# Antibody Fv designs against a bacterial VRR-NUC domain protein

Target, a bacterial VRR-NUC domain protein: MITKPAPLESSIVKAILKYLNSLPECYAVKTYGDAKRAGTPDIDGCLKGRSLKLEVKRPEPYGTPLTKLQAETLERWRKAGAITGVVRSVQDVKELLQKEGVIEK

Starting Fv, with the heavy chain (HC) and light chain (LC) each numbered sequentially: VH: EVQLVESGGSVVQPGRALRLSCAASGITFSSRYSYWVRQAPGKGLEWLGYIYGEEGYTYYADSVKGRFTISRDNSKNTLYLQMNSLRIEDTAVYYCAKDNPYSFLSGYNMDVWGQGTTVTVSS VL: QSVLTQPRSVSGSPGQSVTISCTGTSSDDDYYFAVSWYQQHPGKAPKFMIYDNSNRASGVPDRFSGSKSGNTASLIISGLQAEDEADYYCSSADKDNRVVFGGGTQLTVL

In silico complex, binder last:
């Protein structure tokens, strides 16, 4: 059985940032490890006045499971009103933003 | 109305192959997860595998790895399960399912299920 | 190789509450594994009931609730009704990104 090669997480982050920064009223950056806060999502941004917090994983089954700290951190951001999610592709980001009502289908 | 409809179940002899289909209506298959699950008579649910993403990344339970293949045809809004080298213990009702659109944190969640198609493997 | 253990059966009377447990393998790792719950009536497909331990799926009555403490998840059904008589399955993931189902619990309403 042959599975398709999966991209590296860094490649996925780069593609997602390119997409997000192409949107009107959106600015997004990669968070870097020197931020010292464990569980910090990989992508930090703002879209139409809403905070955007995304954890990036490789496609299943290649991605590591979400850690408890990552999950708790995303939940705290979600409860505060941020757009949050675990995403594995640009298409996941598009679907998340559509579900949040901040972009058109 | 949102529906998934499985088809292709039949009575076949051991060692034969069979392809099941799962047609969606009222929804499109997400580019996220789609699943196959089976249930042998009088038994519980058994996950068989999933397909994820537009690229179609697949993963299988050990019980069927190497014999079963999941694929998706987006132009027909249809999920497939190709079953090769069928065994008597593959006798079950086979369900397809799609993921929960509201769970972007973690977990494998089967929001919508088909009604199932029956595969009987007997001599 | 995760195993989700459920009682084979539980019973209750109309109007009472029942709890169905789902116990996973003990884990000291830092990974998050949410539990979902499915209801299945005889001859029917499973129905999505609870996800992320405690969130009700669309259209599920609020008498169904879920919780998780440590490696044990619980489905709580209050105000038990005759139509709640069904099989109930928990489901989760394992560290190898596999889907795992519990063995199922038959609920009888007496």
């Amino acid at each position: 059985m042959i599975t398709k090669p999966a991209p590296l997480e860094s490649s996925i982050v780069k593609a997602i940032l390119k997409y997000l920064n192409s949107l009107p009223e959106c600015y997004a950056v990669k968070t870097y490890g020197d931020a010292k806060r464990a569980g910090t999502p990989d992508i930090d941004g703002c879209l139409k006045g809403r905070s955007l917090k995304l954890e990036v994983k490789r496609p299943e089954p290649y991605g590591t499971p979400l850690t408890k700290l990552q999950a708790e951190t995303l939940e705290r951001w979600r409860k505060a009103g941020a757009i949050t999610g675990v995403v594995r592709s640009v298409q996941d980001v598009k679907e998340l933003l559509q579900k949040e009502g901040v972009i058109e289908k | 109305e949102v529906q998934l409809v499985e088809s292709g179940g039949s009575v076949v002899q051991p060692g034969r192959a069979l392809r099941l289909s799962c047609a969606a209506s009222g929804i499109t298959f997400s580019s996220r997860y789609s699943y196959w699950v089976r249930q042998a008579p009088g038994k519980g649910l058994e996950w068989l595998g999933y397909i994820y993403g537009e690229e179609g990344y697949t993963y299988y339970a050990d019980s069927v790895k190497g014999r079963f293949t999941i694929s998706r045809d987006n132009s027909k809004n249809t999920l497939y399960l190709q079953m090769n080298s069928l065994r008597i213990e593959d006798t079950a009702v086979y369900y397809c399912a799609k993921d929960n659109p509201y769970s972007f944190l973690s977990g494998y969640n089967m929001d919508v299920w088909g009604q199932g198609t029956t595969v009987t493997v007997s001599s | 190789q995760s195993v989700l253990t459920q009682p084979r059966s539980v019973s209750g009377s109309p109007g009472q509450s029942v709890t169905i447990s789902c116990t996973g393998t003990s884990s000291d790792d830092d990974y998050y594994f949410a539990v979902s719950w499915y209801q299945q009536h005889p001859g029917k497909a499973p129905k999505f009931m609870i996800y992320d331990n405690s969130n009700r799926a669309s259209g599920v009555p609020d008498r169904f609730s879920g919780s998780k403490s440590g490696n044990t998840a619980s489905l709580i059904i209050s105000g038990l009704q005759a139509e709640d008589e069904a099989d109930y399955y928990c489901s989760s993931a394992d560290k190898d990104n596999r889907v795992v189902f519990g063995g199922g619990t038959q609920l009888t309403v007496l």

All structures and binding effects were computed rather than measured, and may be mistaken.

## Design 1: HC R32G, HC E55S and LC D30A

In the starting Fv, the initial template, HC R32 formed a salt bridge with target D92, HC E55 grazed target K4, and LC D30 shared a backbone hydrogen bond with target K68. For this variant, binding probably deteriorated sharply, and the mutations were dropped.

No reliable complex emerged. Losing the salt bridge was a plausible cause, but its effect could not be separated from the other changes.

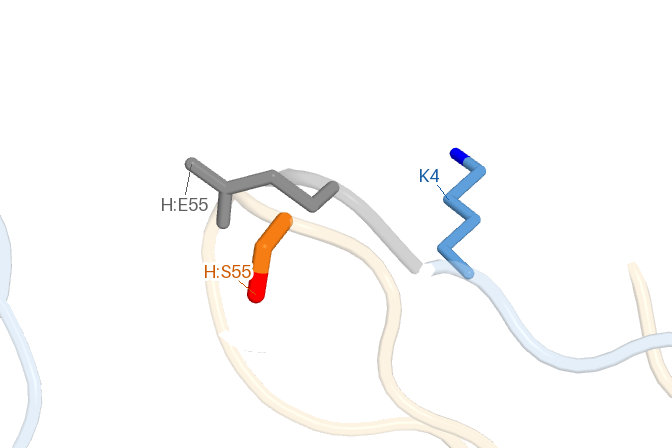
HC E55S is overlaid on the template's pose near target K4, with the old side chain gray, the new one orange and the target blue. Here and below, any dashes link polar atoms that lie close in one sampled model; some don't hold up in repeat predictions, and the text doesn't count them.

## Design 2: HC Y57L

HC Y57, in CDR-H2, rested against target A6 and P59. Leucine made for a worse predicted binder, so tyrosine stayed.

Leucine reached the same residues, leaving no lost partner to explain the decline. A flat aromatic ring may have covered the alanine and proline better than a branched side chain did.

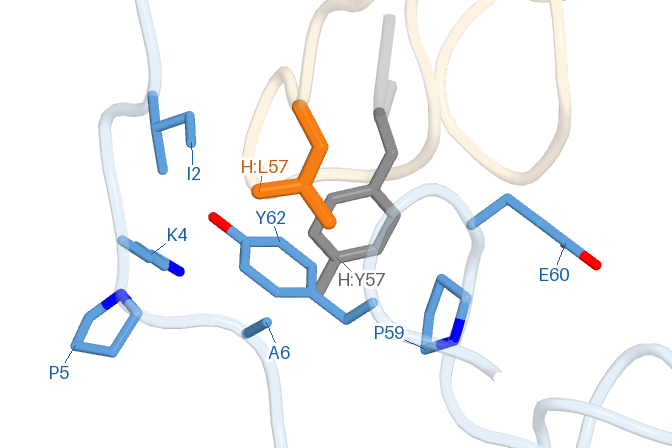
HC Y57L is shown with target residues including P5, A6, P59 and Y62.

## Design 3: HC R32H, HC Y59F and LC D30F

HC R32 paired with target D92, HC Y59 leaned on target P61, and the LC D30 backbone bonded to that of target K68. Relative to the template, these mutations seemed to strongly disfavor modelled complex formation, and none was kept.

The new contacts were uncertain. Histidine, shorter than arginine and mostly neutral, was probably a poor partner for the aspartate, although either phenylalanine could also have contributed.

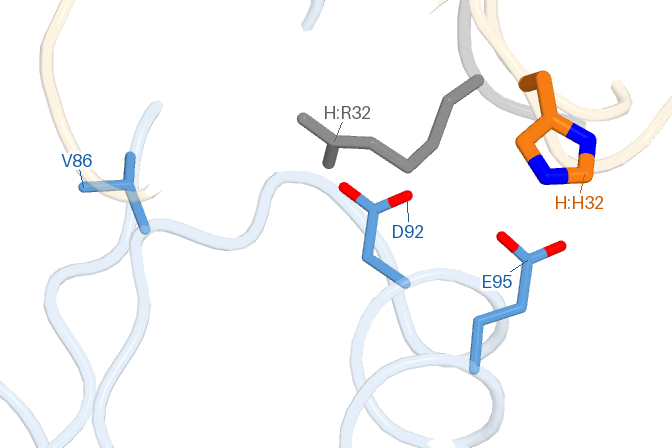
HC R32H is superimposed on the template's pose beside target V86, D92 and E95.

## Design 4: HC R32T, HC E55M and LC D30F

The original side chains at HC 32 and HC 55 met target D92 and, faintly, target K4, while LC D30 held target K68 through its backbone. It would seem that the mutations left predicted affinity far lower, and the template stood.

The Fv could not be placed reliably. Every design that had replaced HC R32 fared badly, suggesting that its charge mattered, but each had also replaced LC D30.

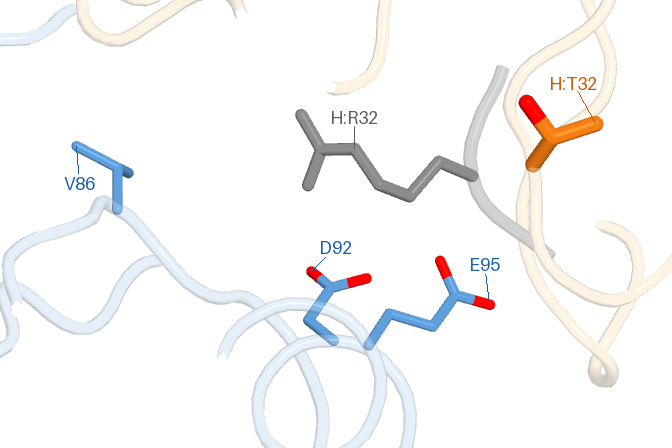
HC R32T is laid over the template's pose near target V86, D92 and E95.

## Design 5: HC Y33N

The ring of HC Y33, in CDR-H1, lay against target E60. For the HC Y33N variant, binding probably persisted about unchanged, and the mutation was not adopted.

Asparagine only brushed target E60, and LC N97 lost its hydrogen bond and packing with that glutamate. New contacts from HC Y52 to target E60 and from HC E55 to target K4 may have compensated.

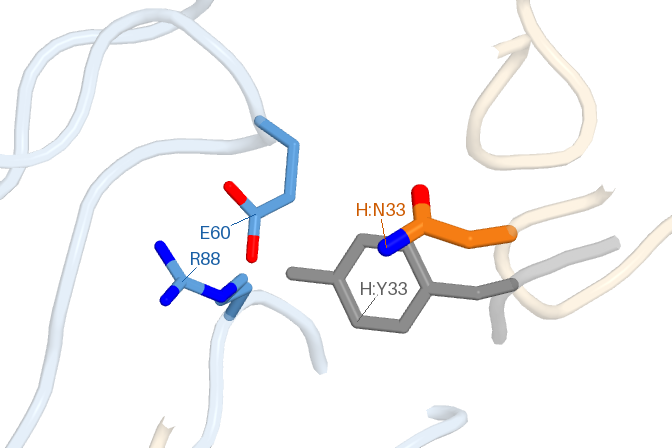
HC Y33N is shown with target E60 and R88.

## Design 6: HC Y52W, HC E54M and HC Y57K

Within CDR-H2, HC Y52 touched target P59 and R88 and hydrogen-bonded to target D92. HC E54 had no lasting contact, and HC Y57 covered target A6 and P59. The combination made for a much worse predicted binder and was discarded.

No dependable pose was found. Tryptophan may have crowded its site, and lysine removed a ring that design 2 had suggested was useful.

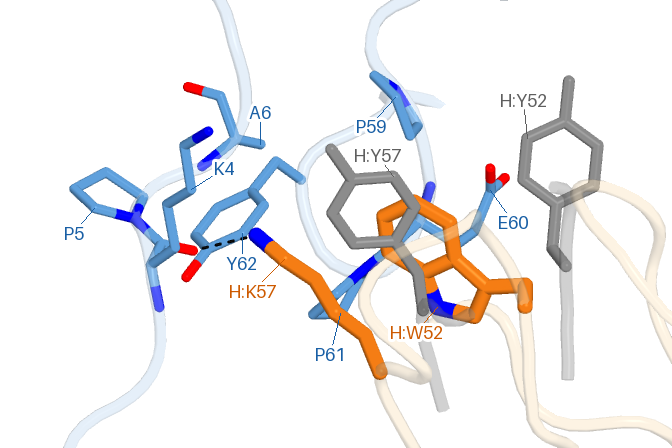
HC Y57K and HC Y52W appear with target residues including A6, P59, E60 and Y62.

## Design 7: LC Y31D

LC Y31, in CDR-L1, sat against target P65 and T67. Relative to the template, aspartate seemed to strongly disfavor predicted complex formation, so tyrosine was retained.

This mutation alone left the complex without a trustworthy structure. A short carboxylate probably could not replace the ring's broad contact with proline, and would have been costly to bury there.

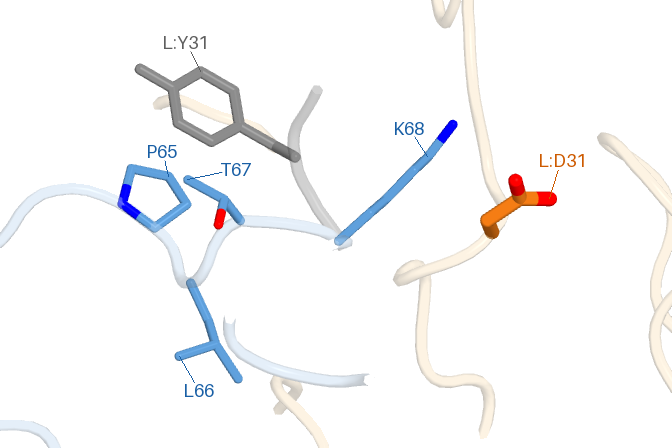
LC Y31D is overlaid on the template's pose alongside target P65, L66, T67 and K68.

## Design 8: HC S106D

HC S106, in CDR-H3, touched target L66. It would seem that aspartate left predicted affinity higher, and this design became the template.

HC D106 formed a salt bridge with target R88 and contacted target V86. The charge pair apparently outweighed both the nearby negative charge of target E60 and the loss of hydrogen bonds from LC N97 to target E60 and the target P61 backbone.

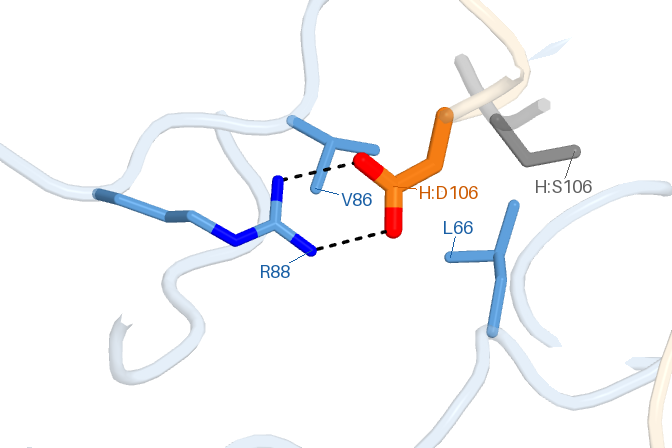
HC S106D is shown with target L66, V86 and R88.

## Design 9: HC S31T

In the new template, HC S31 of CDR-H1 only skimmed target Q91 and E95. For the threonine variant, binding probably remained much the same, and serine stayed.

Threonine settled against target Q91 and hydrogen-bonded to target E95. Such polar contacts may merely have replaced equally good ones with water.

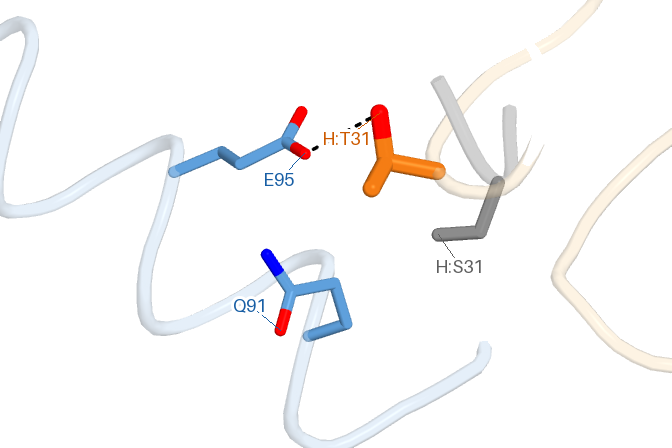
HC S31T is shown beside target Q91 and E95.

## Design 10: LC A93R

LC A93, in CDR-L3, made no consistent contact with the target. Arginine made for a better predicted binder and joined HC D106 in the template.

The longer side chain formed a salt bridge with target E60, although it also approached the positive target R88. Elsewhere, HC Y102 gained contact with target L96, HC L105 replaced HC F104 against target E75, and HC Y33 lost a hydrogen bond to target R88. The likely benefit was that target E60 and R88 now each had an oppositely charged partner.

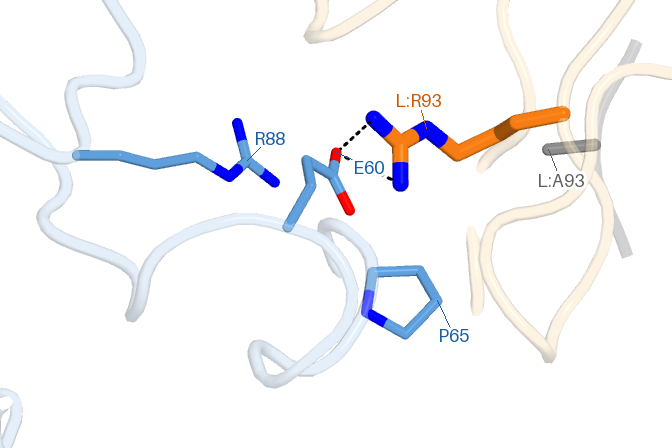
LC A93R appears with target E60, P65 and R88.

## Design 11: HC T28S

HC T28, in CDR-H1, lay clear of the target. Relative to the template, serine seemed to leave modelled complex formation essentially unaffected, and it was not carried forward.

Serine did not engage the target either, though HC R32 gained packing against target D92. The missing methyl group probably mattered little.

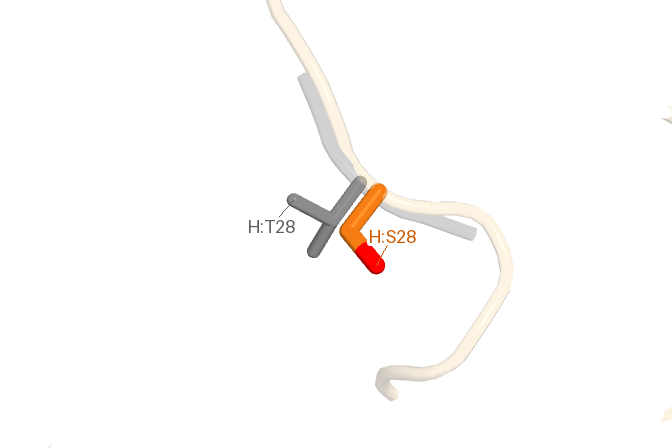
HC T28S is shown with no target residue near enough to draw.

## Design 12: HC F29L

The neighboring HC F29 likewise had no stable contact with the target. It would seem that leucine left predicted affinity lower, so phenylalanine was kept.

Leucine also stayed off the target, but HC Y102 lost its contact with target L96, while the HC P101 backbone gained a hydrogen bond to target K99. Phenylalanine here commonly supports CDR-H1 from within, so a smaller residue may have shifted the adjacent loops.

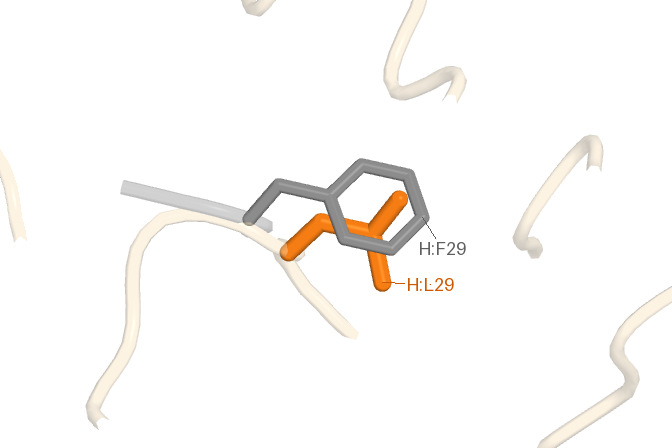
HC F29L is shown without target residues, as none lay close enough.

## Design 13: HC Y52R, HC L105H and HC D106N

HC Y52 contacted target P59, E60 and R88 and hydrogen-bonded to target D92. HC L105 lay against target A71 and E75. HC D106 paired with target R88 and touched target L66 and V86. For this variant, binding probably deteriorated severely, and the template was unchanged.

The bound arrangement was uncertain. Adding a positive charge near target R88 while removing its acidic partner plausibly caused repulsion, though HC L105H could have shared the blame.

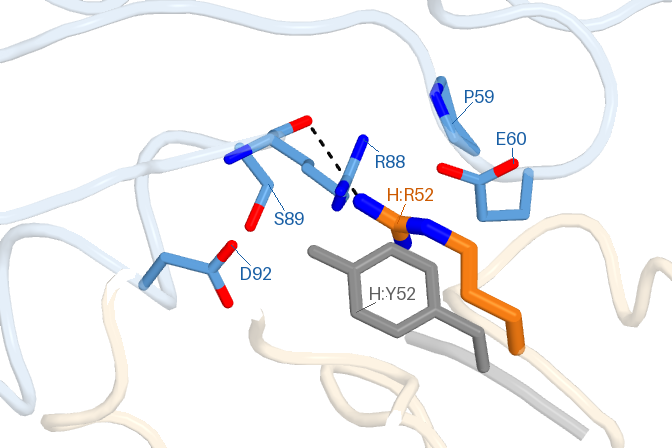
HC Y52R is shown with target P59, E60, R88, S89 and D92.

## Design 14: HC D106F

HC D106 sat against target L66 and V86, close to target E60, and was salt-bridged to target R88. Phenylalanine made for a far worse predicted binder, so aspartate remained.

The ring touched target V86 and R88 but offered no charge. HC L105 lost target A71 and E75, and HC Y102 lost target L96. A new salt bridge from HC R32 to target E95 and a hydrogen bond from the HC Y102 backbone to target K99 apparently did not compensate. Beyond removing the ion pair, the bulky ring probably displaced CDR-H3.

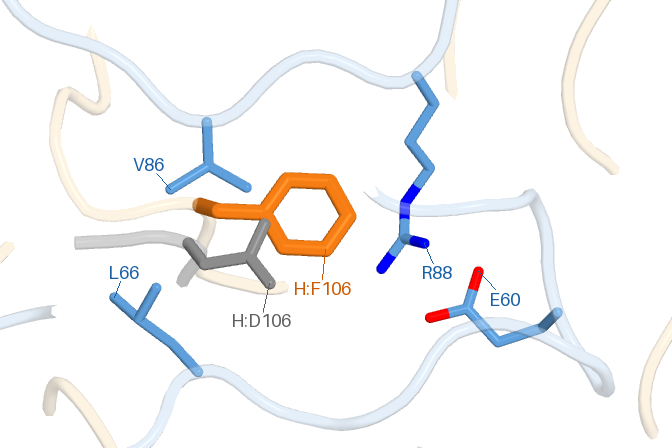
HC D106F appears with target E60, L66, V86 and R88.

## Design 15: HC Y33G, HC P101G and LC D30G

HC Y33 touched and hydrogen-bonded to target E60, HC P101 in CDR-H3 grazed target K99, and LC D30 shared a backbone hydrogen bond with target K68. Relative to the template, the glycines seemed to favor predicted complex formation, and all were adopted.

HC G33 made no lasting contact, HC G101 brushed target D92 and E95, and LC G30 preserved the backbone bond. HC S103 gained a backbone-to-backbone hydrogen bond with target V86, HC Y102 reached target E95, and HC Y50 reached target P61, while HC Y52 lost its bond to target D92. Added flexibility may have let CDR-H3 settle against the target's strand, but no single mutation could be credited.

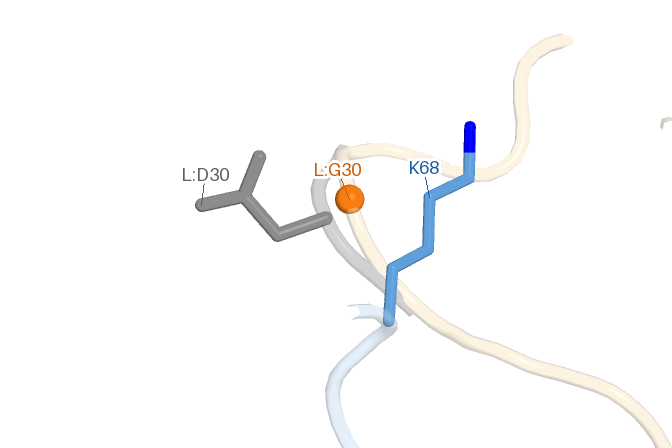
LC D30G is shown beside target K68.

## The resulting Fv

Design 15 was the best overall and was predicted to bind far better than the starting Fv. It carried HC Y33G, HC P101G, HC S106D, LC D30G and LC A93R.

Final sequence: VH: EVQLVESGGSVVQPGRALRLSCAASGITFSSRGSYWVRQAPGKGLEWLGYIYGEEGYTYYADSVKGRFTISRDNSKNTLYLQMNSLRIEDTAVYYCAKDNGYSFLDGYNMDVWGQGTTVTVSS VL: QSVLTQPRSVSGSPGQSVTISCTGTSSDDGYYFAVSWYQQHPGKAPKFMIYDNSNRASGVPDRFSGSKSGNTASLIISGLQAEDEADYYCSSRDKDNRVVFGGGTQLTVL

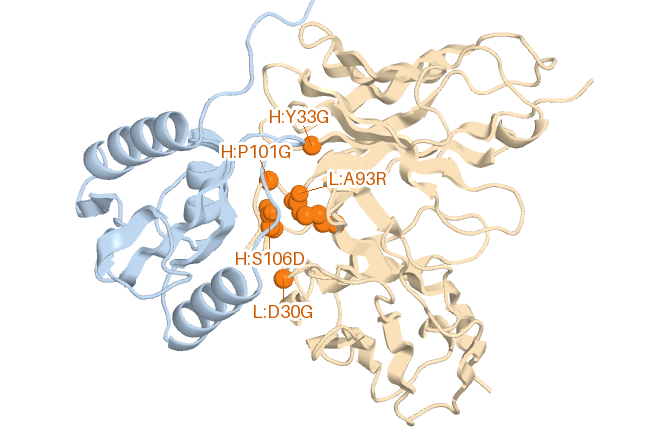
The whole complex is shown with the target pale blue, the Fv pale orange and the side chains changed from the start as orange spheres.

## What this target wants from a binder

The predictions most clearly favored complementary charges at target E60 and R88: a long, positive side chain at LC 93 and a short, acidic one at HC 106. Each helped as a single mutation despite a like charge nearby.

They also favored aromatic rings against the target's proline-rich loops, notably LC Y31 on target P65 and HC Y57 on target A6 and P59. HC Y52 and HC R32, the partner of target D92, looked worth keeping, although both were changed only in combinations. In the final model, HC Y102, F104 and L105 covered the target's helices, while backbone hydrogen bonds joined HC S103, LC G30 and LC Y32 to target V86, K68 and L66, respectively. Glycines at HC 33, HC 101 and LC 30 were favored as a set.

The predictions argued against a bulky neutral ring at HC 106, an acid at LC 31, and leucine at HC 57 or even at the non-contacting HC 29. Swapping serine and threonine at HC 28 or HC 31 brought no expected gain.